# Designing an antibody Fv against the bacterial ATP synthase epsilon chain

Target, ATP synthase epsilon chain: MALNVELVSPTQQVWSGQAVMVSARTTDGDLGILPGHTPLFGVLVDGAVSIKGVDGTTKEFNVQGGFLSVSNNRVSILTESVN

Starting Fv, numbered sequentially along each chain: VH: EVQLVESGGGLVQPGGSLRLSCAASGFTFSYIEIHWVRQAPGKGLEWVAATSTFVGVSTYADSVKGRFTISADTSKNTAYLQMNSLRAEDTAVYYCARIDLRRGFYIDYWGQGTLVTVSS VL: DIQMTQSPSSLSASVGDRVTITCRASQSISRFLAWYQQKPGKAPKLLIYSASSLQSGVPSRFSGSRSGTDFTLTISSLQPEDFATYYCQQDSDLPTFGQGTKVEIK

Predicted structure:
Amino acid sequence: MALNVELVSPTQQVWSGQAVMVSARTTDGDLGILPGHTPLFGVLVDGAVSIKGVDGTTKEFNVQGGFLSVSNNRVSILTESVN
Amino acid sequence: EVQLVESGGGLVQPGGSLRLSCAASGFTFSYIEIHWVRQAPGKGLEWVAATSTFVGVSTYADSVKGRFTISADTSKNTAYLQMNSLRAEDTAVYYCARIDLRRGFYIDYWGQGTLVTVSS
Amino acid sequence: DIQMTQSPSSLSASVGDRVTITCRASQSISRFLAWYQQKPGKAPKLLIYSASSLQSGVPSRFSGSRSGTDFTLTISSLQPEDFATYYCQQDSDLPTFGQGTKVEIK
Repeated sequence: MALNVELVSPTQQVWSGQAVMVSARTTDGDLGILPGHTPLFGVLVDGAVSIKGVDGTTKEFNVQGGFLSVSNNRVSILTESVN
Repeated sequence: EVQLVESGGGLVQPGGSLRLSCAASGFTFSYIEIHWVRQAPGKGLEWVAATSTFVGVSTYADSVKGRFTISADTSKNTAYLQMNSLRAEDTAVYYCARIDLRRGFYIDYWGQGTLVTVSS
Repeated sequence: DIQMTQSPSSLSASVGDRVTITCRASQSISRFLAWYQQKPGKAPKLLIYSASSLQSGVPSRFSGSRSGTDFTLTISSLQPEDFATYYCQQDSDLPTFGQGTKVEIK
């Protein structure tokens, strides 16, 4: 079962869909989220978020702060801005 | 040691079918993508298909959509490429390759390839 | 599809030469580019991933760099075992490869 991912900022939904992996940088270090990951809440640092979709595409977003939440294969990424 | 071994290549007439196998050892298919990449004699590399073994999703190059089917059997640690309606332009060495998503988004190991010749 | 335009198609060089091979992507691929080495009769071998990261076990004379959609593989001092064909490959979308660069002994 794939990840269900949303990346949003205050002004837009930057990415939404099903993914095989999400990577991000948090205050606790670099993370790789794969299907079946245990529940997690993290505080994002400025840096790259990479999302590999089930369609085989990989997108990279430079986010500035925010939060990452993982539960039951749902990944929510709330960021103040995306470059 | 990570190994990928392709088999099932051979000579086939246009319109025919072949099934290629990619036997994997030294790793399990957890969080692994298996890719097929082909190389026509004297030519460059062309990506053919991939499957994400842990979510069961497959992708294909436009040149093979509808004719080729990629699959995997995790209990046998083996991936397959079913090739139907073969054409002369499908003649190539077919490589099996892997992406380990725990490490990143790139192919890190290749098999040695199996030759498919499509000729009258 | 993302097209990868690789140049040159071939080059001749001597042991000890600095060699530079370039790939241009038809659109932004971020850092999602890999470089492979292929010797005659052998499968490709990964050299560089994510544009500039050196794969484990690959000699430090190999390096990769990116400027926008232009990517460069550099061999700082060519060795006899480096005579091969080199390919770039993007993995931002469904994979596509450059046409290859054959490096031959002068």

All structures and binding effects described here were predicted by computation, not measured.

## Variant 1

Heavy-chain Y31R was paired with light-chain S92H. The tyrosine had packed against target L34 and hydrogen-bonded to the P35 backbone, while the serine had hydrogen-bonded to the target T58 backbone. Computed binding fell sharply. No reliable complex emerged, and either replacement could have been responsible.

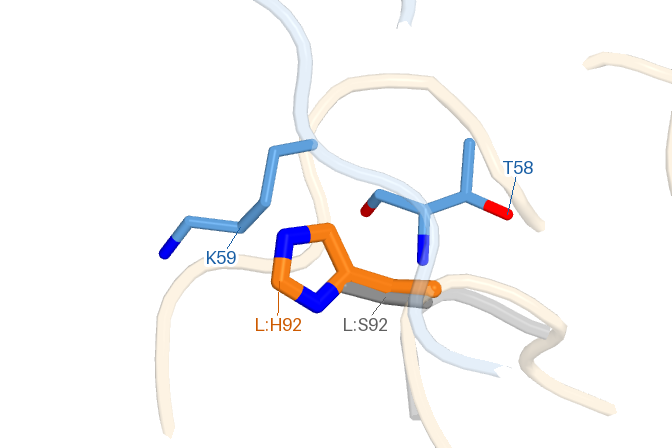
Light-chain S92H overlaid on the parent's pose near target T58 and K59, with the old side chain gray, the new one orange and target residues blue. Throughout, dashed lines are the polar contacts of just the one model drawn; the text follows the consensus of the predictions, so the two can differ.

## Variant 2

Heavy-chain T59N replaced a threonine that only grazed target V54 and D55. Predicted affinity was higher, and this variant became the parent. The asparagine hydrogen-bonded to the V54 backbone and packed against D55, probably because its amide reached farther than the threonine hydroxyl.

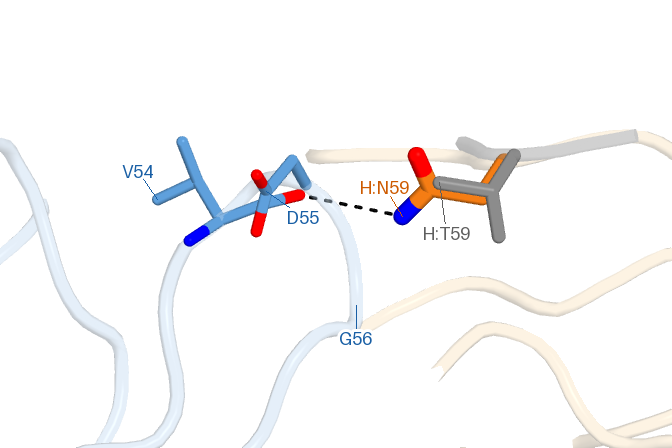
Heavy-chain T59N with target V54, D55 and G56.

## Variant 3

Heavy-chain F54E removed a ring that lay against target V20 and P35. The result was a predicted gain, and the replacement was kept. The glutamate merely brushed target M1, while heavy-chain V55 packed against target V20. The ring was evidently dispensable, though the contacts did not readily explain the gain.

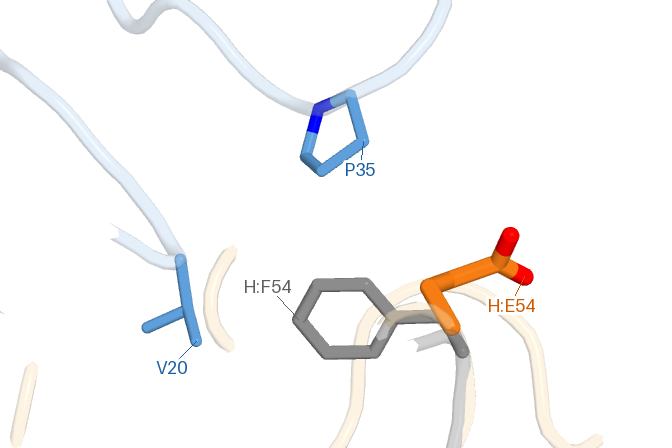
Heavy-chain F54E with target V20 and P35.

## Variant 4

Heavy-chain S52P and V55P put two prolines into CDR-H2. The serine had skimmed target V20, and the valine had packed against target A2 and V20. A large predicted loss followed, with no dependable binding geometry. Proline restricts the backbone, so one or both may have distorted the loop.

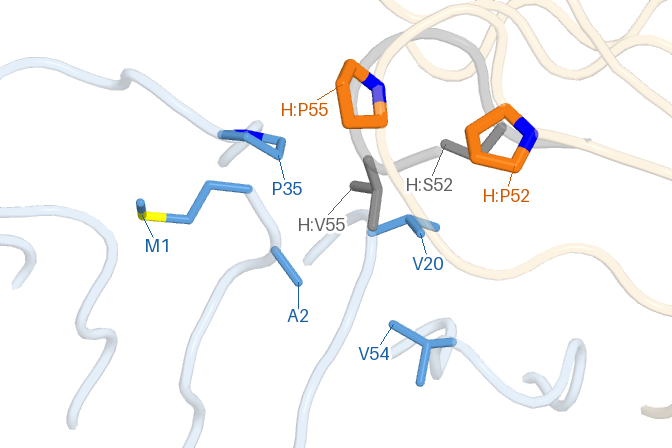
Heavy-chain S52P and V55P overlaid on the parent's pose near target M1, A2, V20, P35 and V54.

## Variant 5

Heavy-chain E33I replaced the glutamate that formed a salt bridge with target K52. Predicted affinity was much lower. The isoleucine made only glancing contact with target V20 and K52. Light-chain D91 took up a salt bridge to the lysine and a hydrogen bond to target T58, while light-chain S92 lost one to T58. This rearrangement apparently could not substitute for a heavy-chain acid.

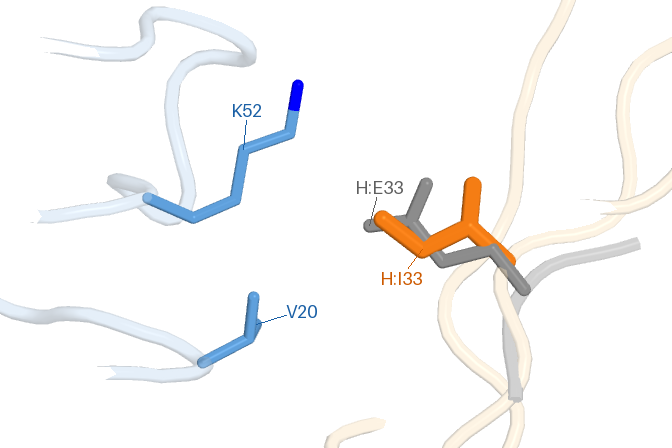
Heavy-chain E33I with target V20 and K52.

## Variant 6

Heavy-chain S52W put tryptophan in place of the serine at the edge of target V20. Computed binding went down steeply. The indole packed against target V20 and G56, but its bulk probably crowded the site more than those contacts could repay.

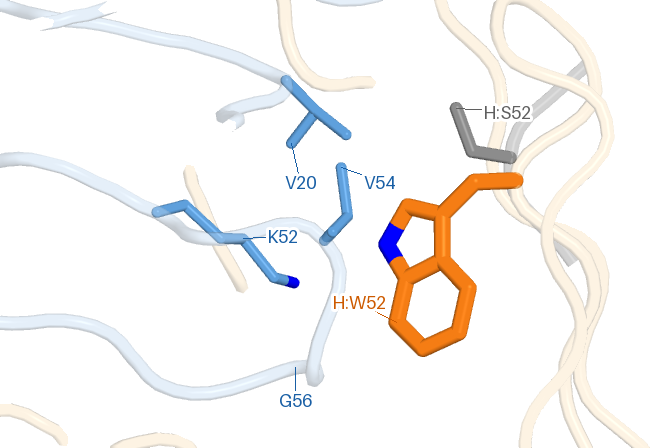
Heavy-chain S52W with target V20, K52, V54 and G56.

## Variant 7

Light-chain L94V shortened a leucine in faint contact with target D55 and G56. This gave a predicted loss. The valine seemed too short to reach the target consistently, and a new hydrogen bond from the light-chain D91 backbone to target T58 did not compensate.

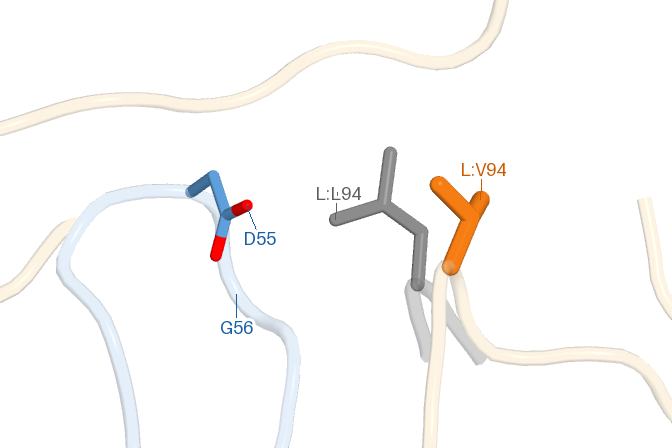
Light-chain L94V with target D55 and G56.

## Variant 8

Heavy-chain S52P and I99E changed residues that lightly touched target V20 and K52, respectively. Computed binding went up, and both replacements entered the parent. The proline packed against V20 and the glutamate formed a salt bridge with K52, although light-chain S92 lost a hydrogen bond to target T58. Either replacement could have helped. Proline's acceptability here cast suspicion on V55P, or the two prolines together, in variant 4.

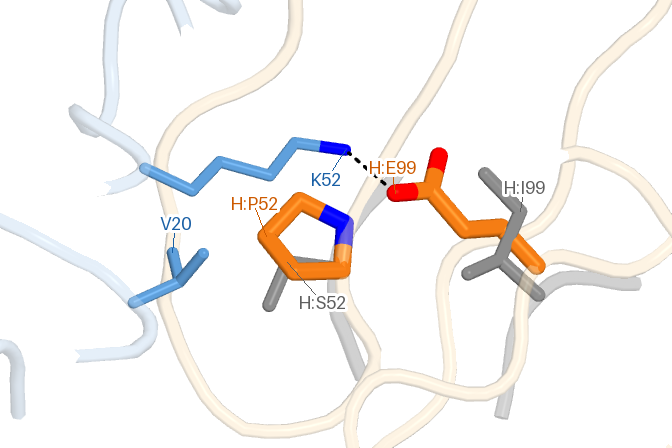
Heavy-chain S52P and I99E with target V20 and K52.

## Variant 9

Heavy-chain N59T and R103I came next. The asparagine had bonded to the target V54 backbone and packed against D55, whereas the arginine had no stable target contact. The predicted loss was large. Threonine only brushed D55, and the isoleucine stayed clear of the target. Neighboring contacts shifted, with heavy-chain P52 leaving target V20. Losing the amide was a plausible cause, given variant 2, but R103I may have contributed.

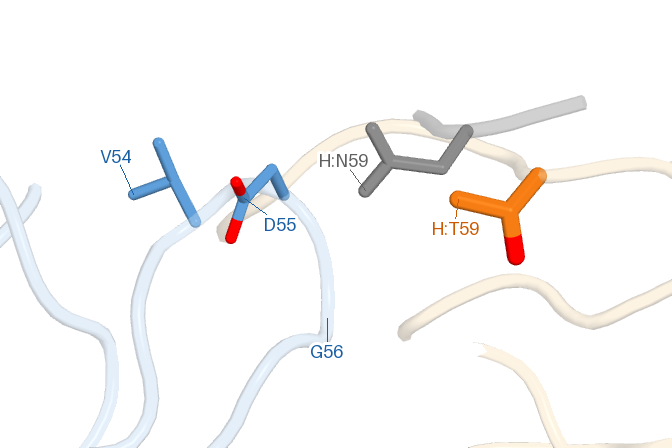
Heavy-chain N59T with target V54, D55 and G56.

## Variant 10

Heavy-chain E33L and P52R removed one salt bridge to target K52 and the proline resting on target V20. Predicted affinity was far lower, and the model could not place the Fv with confidence. Arginine may have brought unwelcome bulk and positive charge near the lysine, but its effect was not separated from the leucine's.

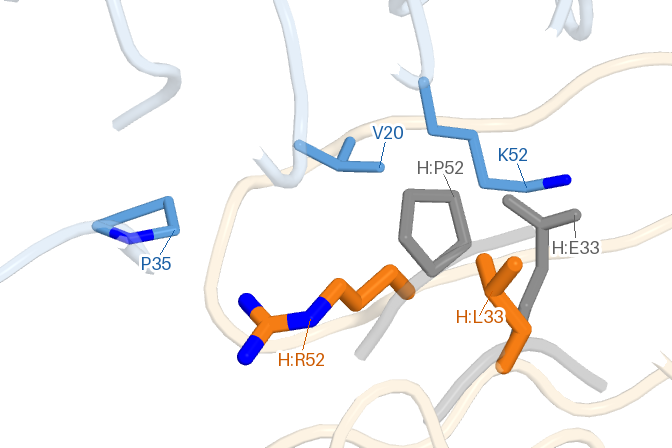
Heavy-chain E33L and P52R with target V20, P35 and K52.

## Variant 11

Heavy-chain L101I accompanied light-chain R31H. The leucine had packed against target V20, and the arginine had lain along target E60 in a salt bridge. Computed binding dropped heavily, leaving the pose uncertain. The shorter, mostly neutral histidine would be a poor partner for E60, and isoleucine's branching near the backbone may also have spoiled the fit.

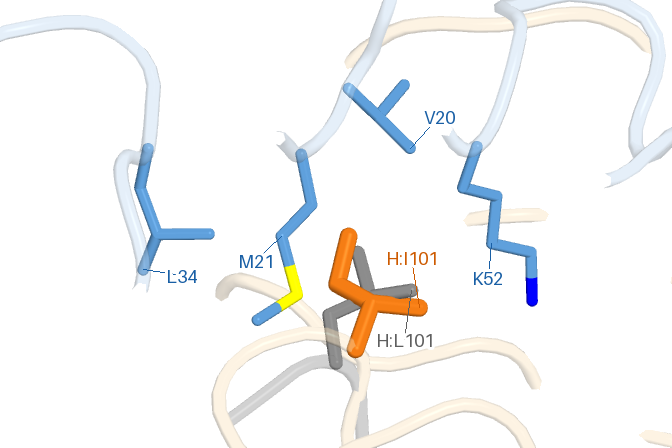
Heavy-chain L101I with target V20, M21, L34 and K52.

## Variant 12

Heavy-chain E99P and R102D replaced a salt-bridge partner of target K52 and an arginine that grazed target L34. The pair produced a large predicted loss. No trustworthy pose was found; the missing acid, a constrained CDR-H3 backbone or the charge reversal could each have mattered.

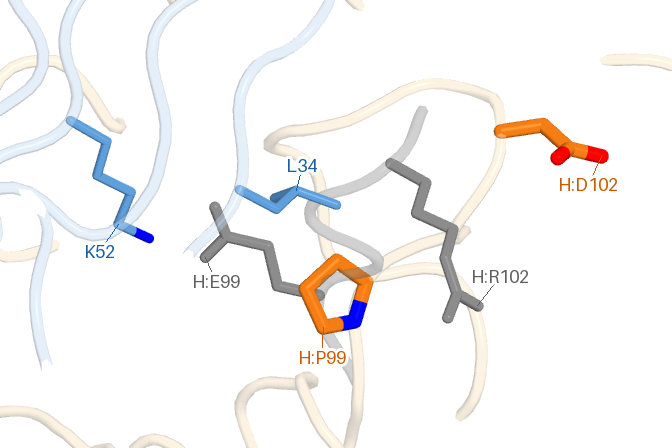
Heavy-chain E99P and R102D overlaid on the parent's pose near target L34 and K52.

## Variant 13

Heavy-chain L101G removed the side chain packed against target V20. With this change alone, computed binding went down greatly and the complex became poorly defined. Glycine probably left a hydrophobic gap and loosened the loop.

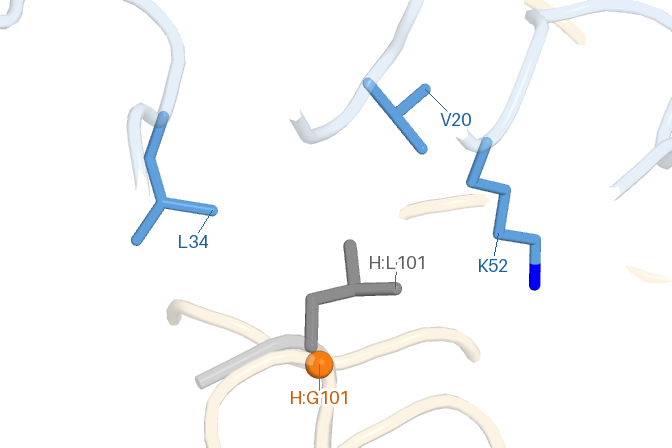
Heavy-chain L101G overlaid on the parent's pose near target V20, L34 and K52.

## Variant 14

Heavy-chain E33I returned, now with light-chain I29V. The glutamate had formed a salt bridge with target K52, while light-chain I29 had no persistent target contact. Predicted affinity was higher, and both replacements were carried forward.

Heavy-chain I33 packed against K52, and light-chain V29 stayed off the target. Heavy-chain L101 gained contact with target M21, and the light-chain D91 backbone bonded to target T58. Unlike in variant 5, heavy-chain E99 was available to pair with the lysine, probably freeing position 33 for nonpolar packing. A contribution from I29V could not be excluded.

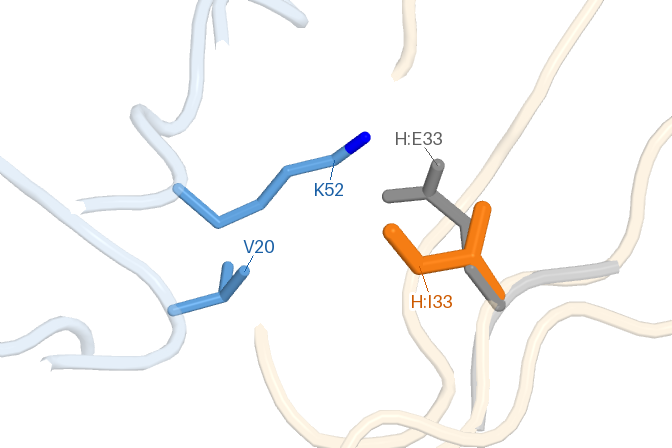
Heavy-chain E33I with target V20 and K52.

## Variant 15

Heavy-chain Y31T and P52I replaced the tyrosine that packed against target L34 and P35 and bonded to the P35 backbone, and the proline against target V20. A large predicted loss resulted. Threonine retained only L34, isoleucine touched target V20 and V54, and heavy-chain L101 lost target M21. Both the missing tyrosine contacts and crowding at position 52 were plausible causes.

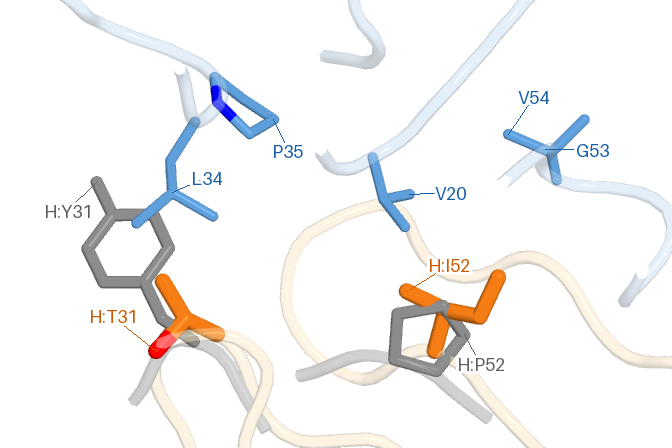
Heavy-chain Y31T and P52I with target V20, L34, P35, G53 and V54.

## Variant 16

Heavy-chain V55L and N59T altered the valine against target A2 and V20 and the asparagine against target V54 and D55. Predicted affinity was much lower. Leucine additionally reached target M1, but threonine lacked the hydrogen bond to V54. Heavy-chain V57 and L101 also lost packing, which new light-chain D91 bonds did not offset. The pattern again suggested that asparagine mattered, without clearing V55L.

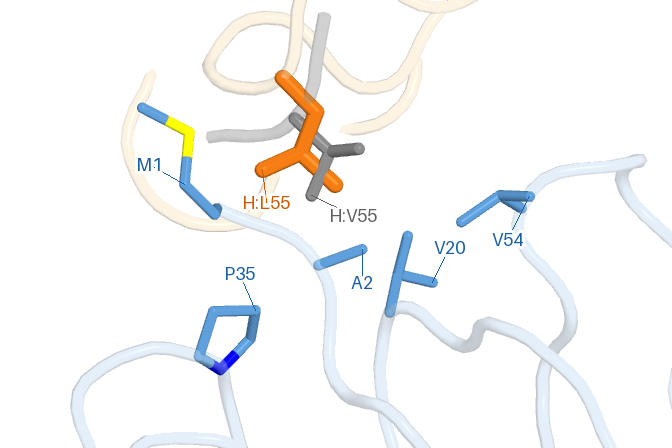
Heavy-chain V55L with target M1, A2, V20, P35 and V54.

## Variant 17

Heavy-chain F105V was combined with light-chain S92T. The phenylalanine had packed against target M21, K52 and T58, and the serine had shared a backbone hydrogen bond with T58. Computed binding went down. Threonine kept that bond and added another, but valine made no lasting target contact, pointing to the missing ring as the likelier cause.

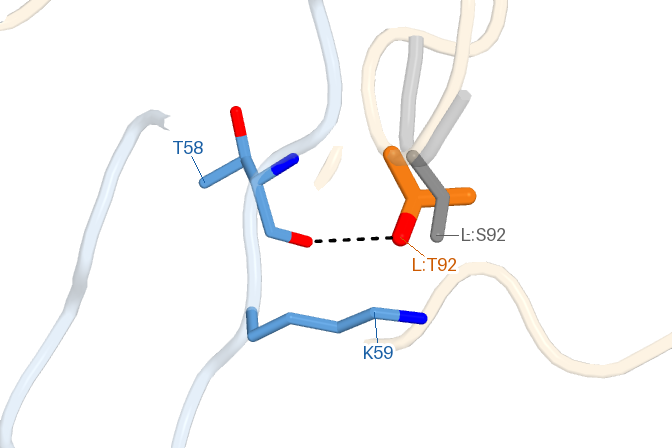
Light-chain S92T with target T58 and K59.

## Variant 18

Heavy-chain Y31G and light-chain F32D removed aromatic rings that lay against target L34 and P35, and target T58 and E60, respectively. The predicted loss was severe. Glycine scarcely met L34, aspartate kept only T58, and light-chain R31 no longer packed against E60. Lost aromatic packing and repulsion between the aspartate and E60 may both have contributed.

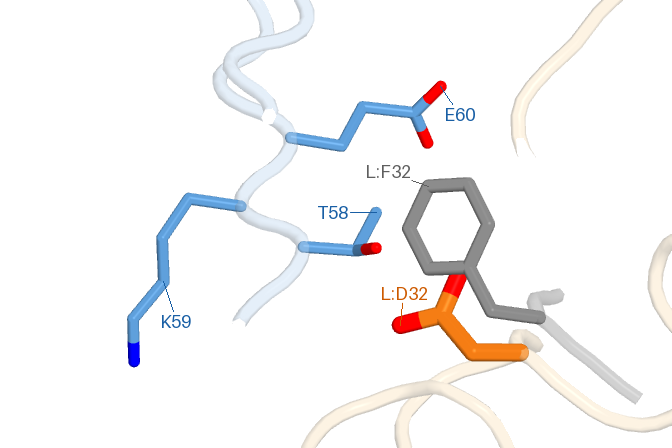
Light-chain F32D with target T58, K59 and E60.

## What the predictions favored

Variant 14 was the best design, with a confidently modelled interface and much higher predicted affinity than the starting Fv. It carried heavy-chain E33I, S52P, F54E, T59N and I99E, and light-chain I29V.

Final Fv: VH: EVQLVESGGGLVQPGGSLRLSCAASGFTFSYIIIHWVRQAPGKGLEWVAATPTEVGVSNYADSVKGRFTISADTSKNTAYLQMNSLRAEDTAVYYCAREDLRRGFYIDYWGQGTLVTVSS VL: DIQMTQSPSSLSASVGDRVTITCRASQSVSRFLAWYQQKPGKAPKLLIYSASSLQSGVPSRFSGSRSGTDFTLTISSLQPEDFATYYCQQDSDLPTFGQGTKVEIK

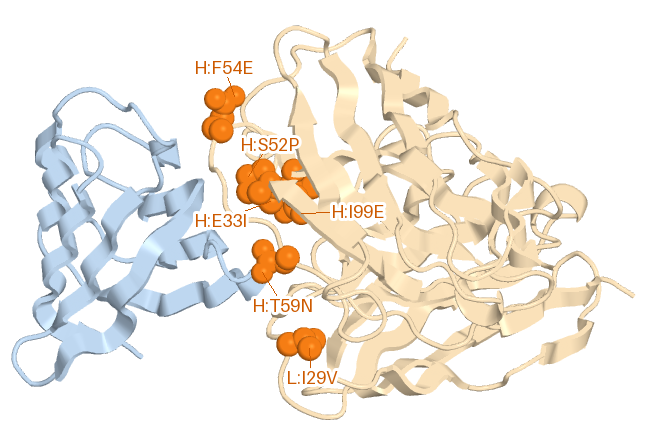
The final complex, with the target pale blue, the Fv pale orange and side chains that differ from the start as orange spheres.

Around target K52, the predictions favored a heavy-chain acid, finally E99, with nonpolar packing from heavy-chain I33 and F105. The hydrophobic patch at target V20 and M21 suited heavy-chain L101, with compact P52 and V55 meeting V20. The target V54 backbone favored the amide of heavy-chain N59.

Evidence for the flanking contacts came mostly from paired replacements. It supported heavy-chain Y31 against target L34 and P35, light-chain R31 opposite target E60, and light-chain F32 across target T58 and E60. Light-chain D91 and S92 supplied backbone hydrogen bonds to T58.

The predictions argued against leaving target K52 without a heavy-chain acid, putting bulk at heavy-chain 52, stripping the side chain from heavy-chain 101 or shortening light-chain L94. Less certainly, they disfavored losing the contacting aromatics at heavy-chain 31 and 105 and light-chain 32, or placing an acid beside target E60.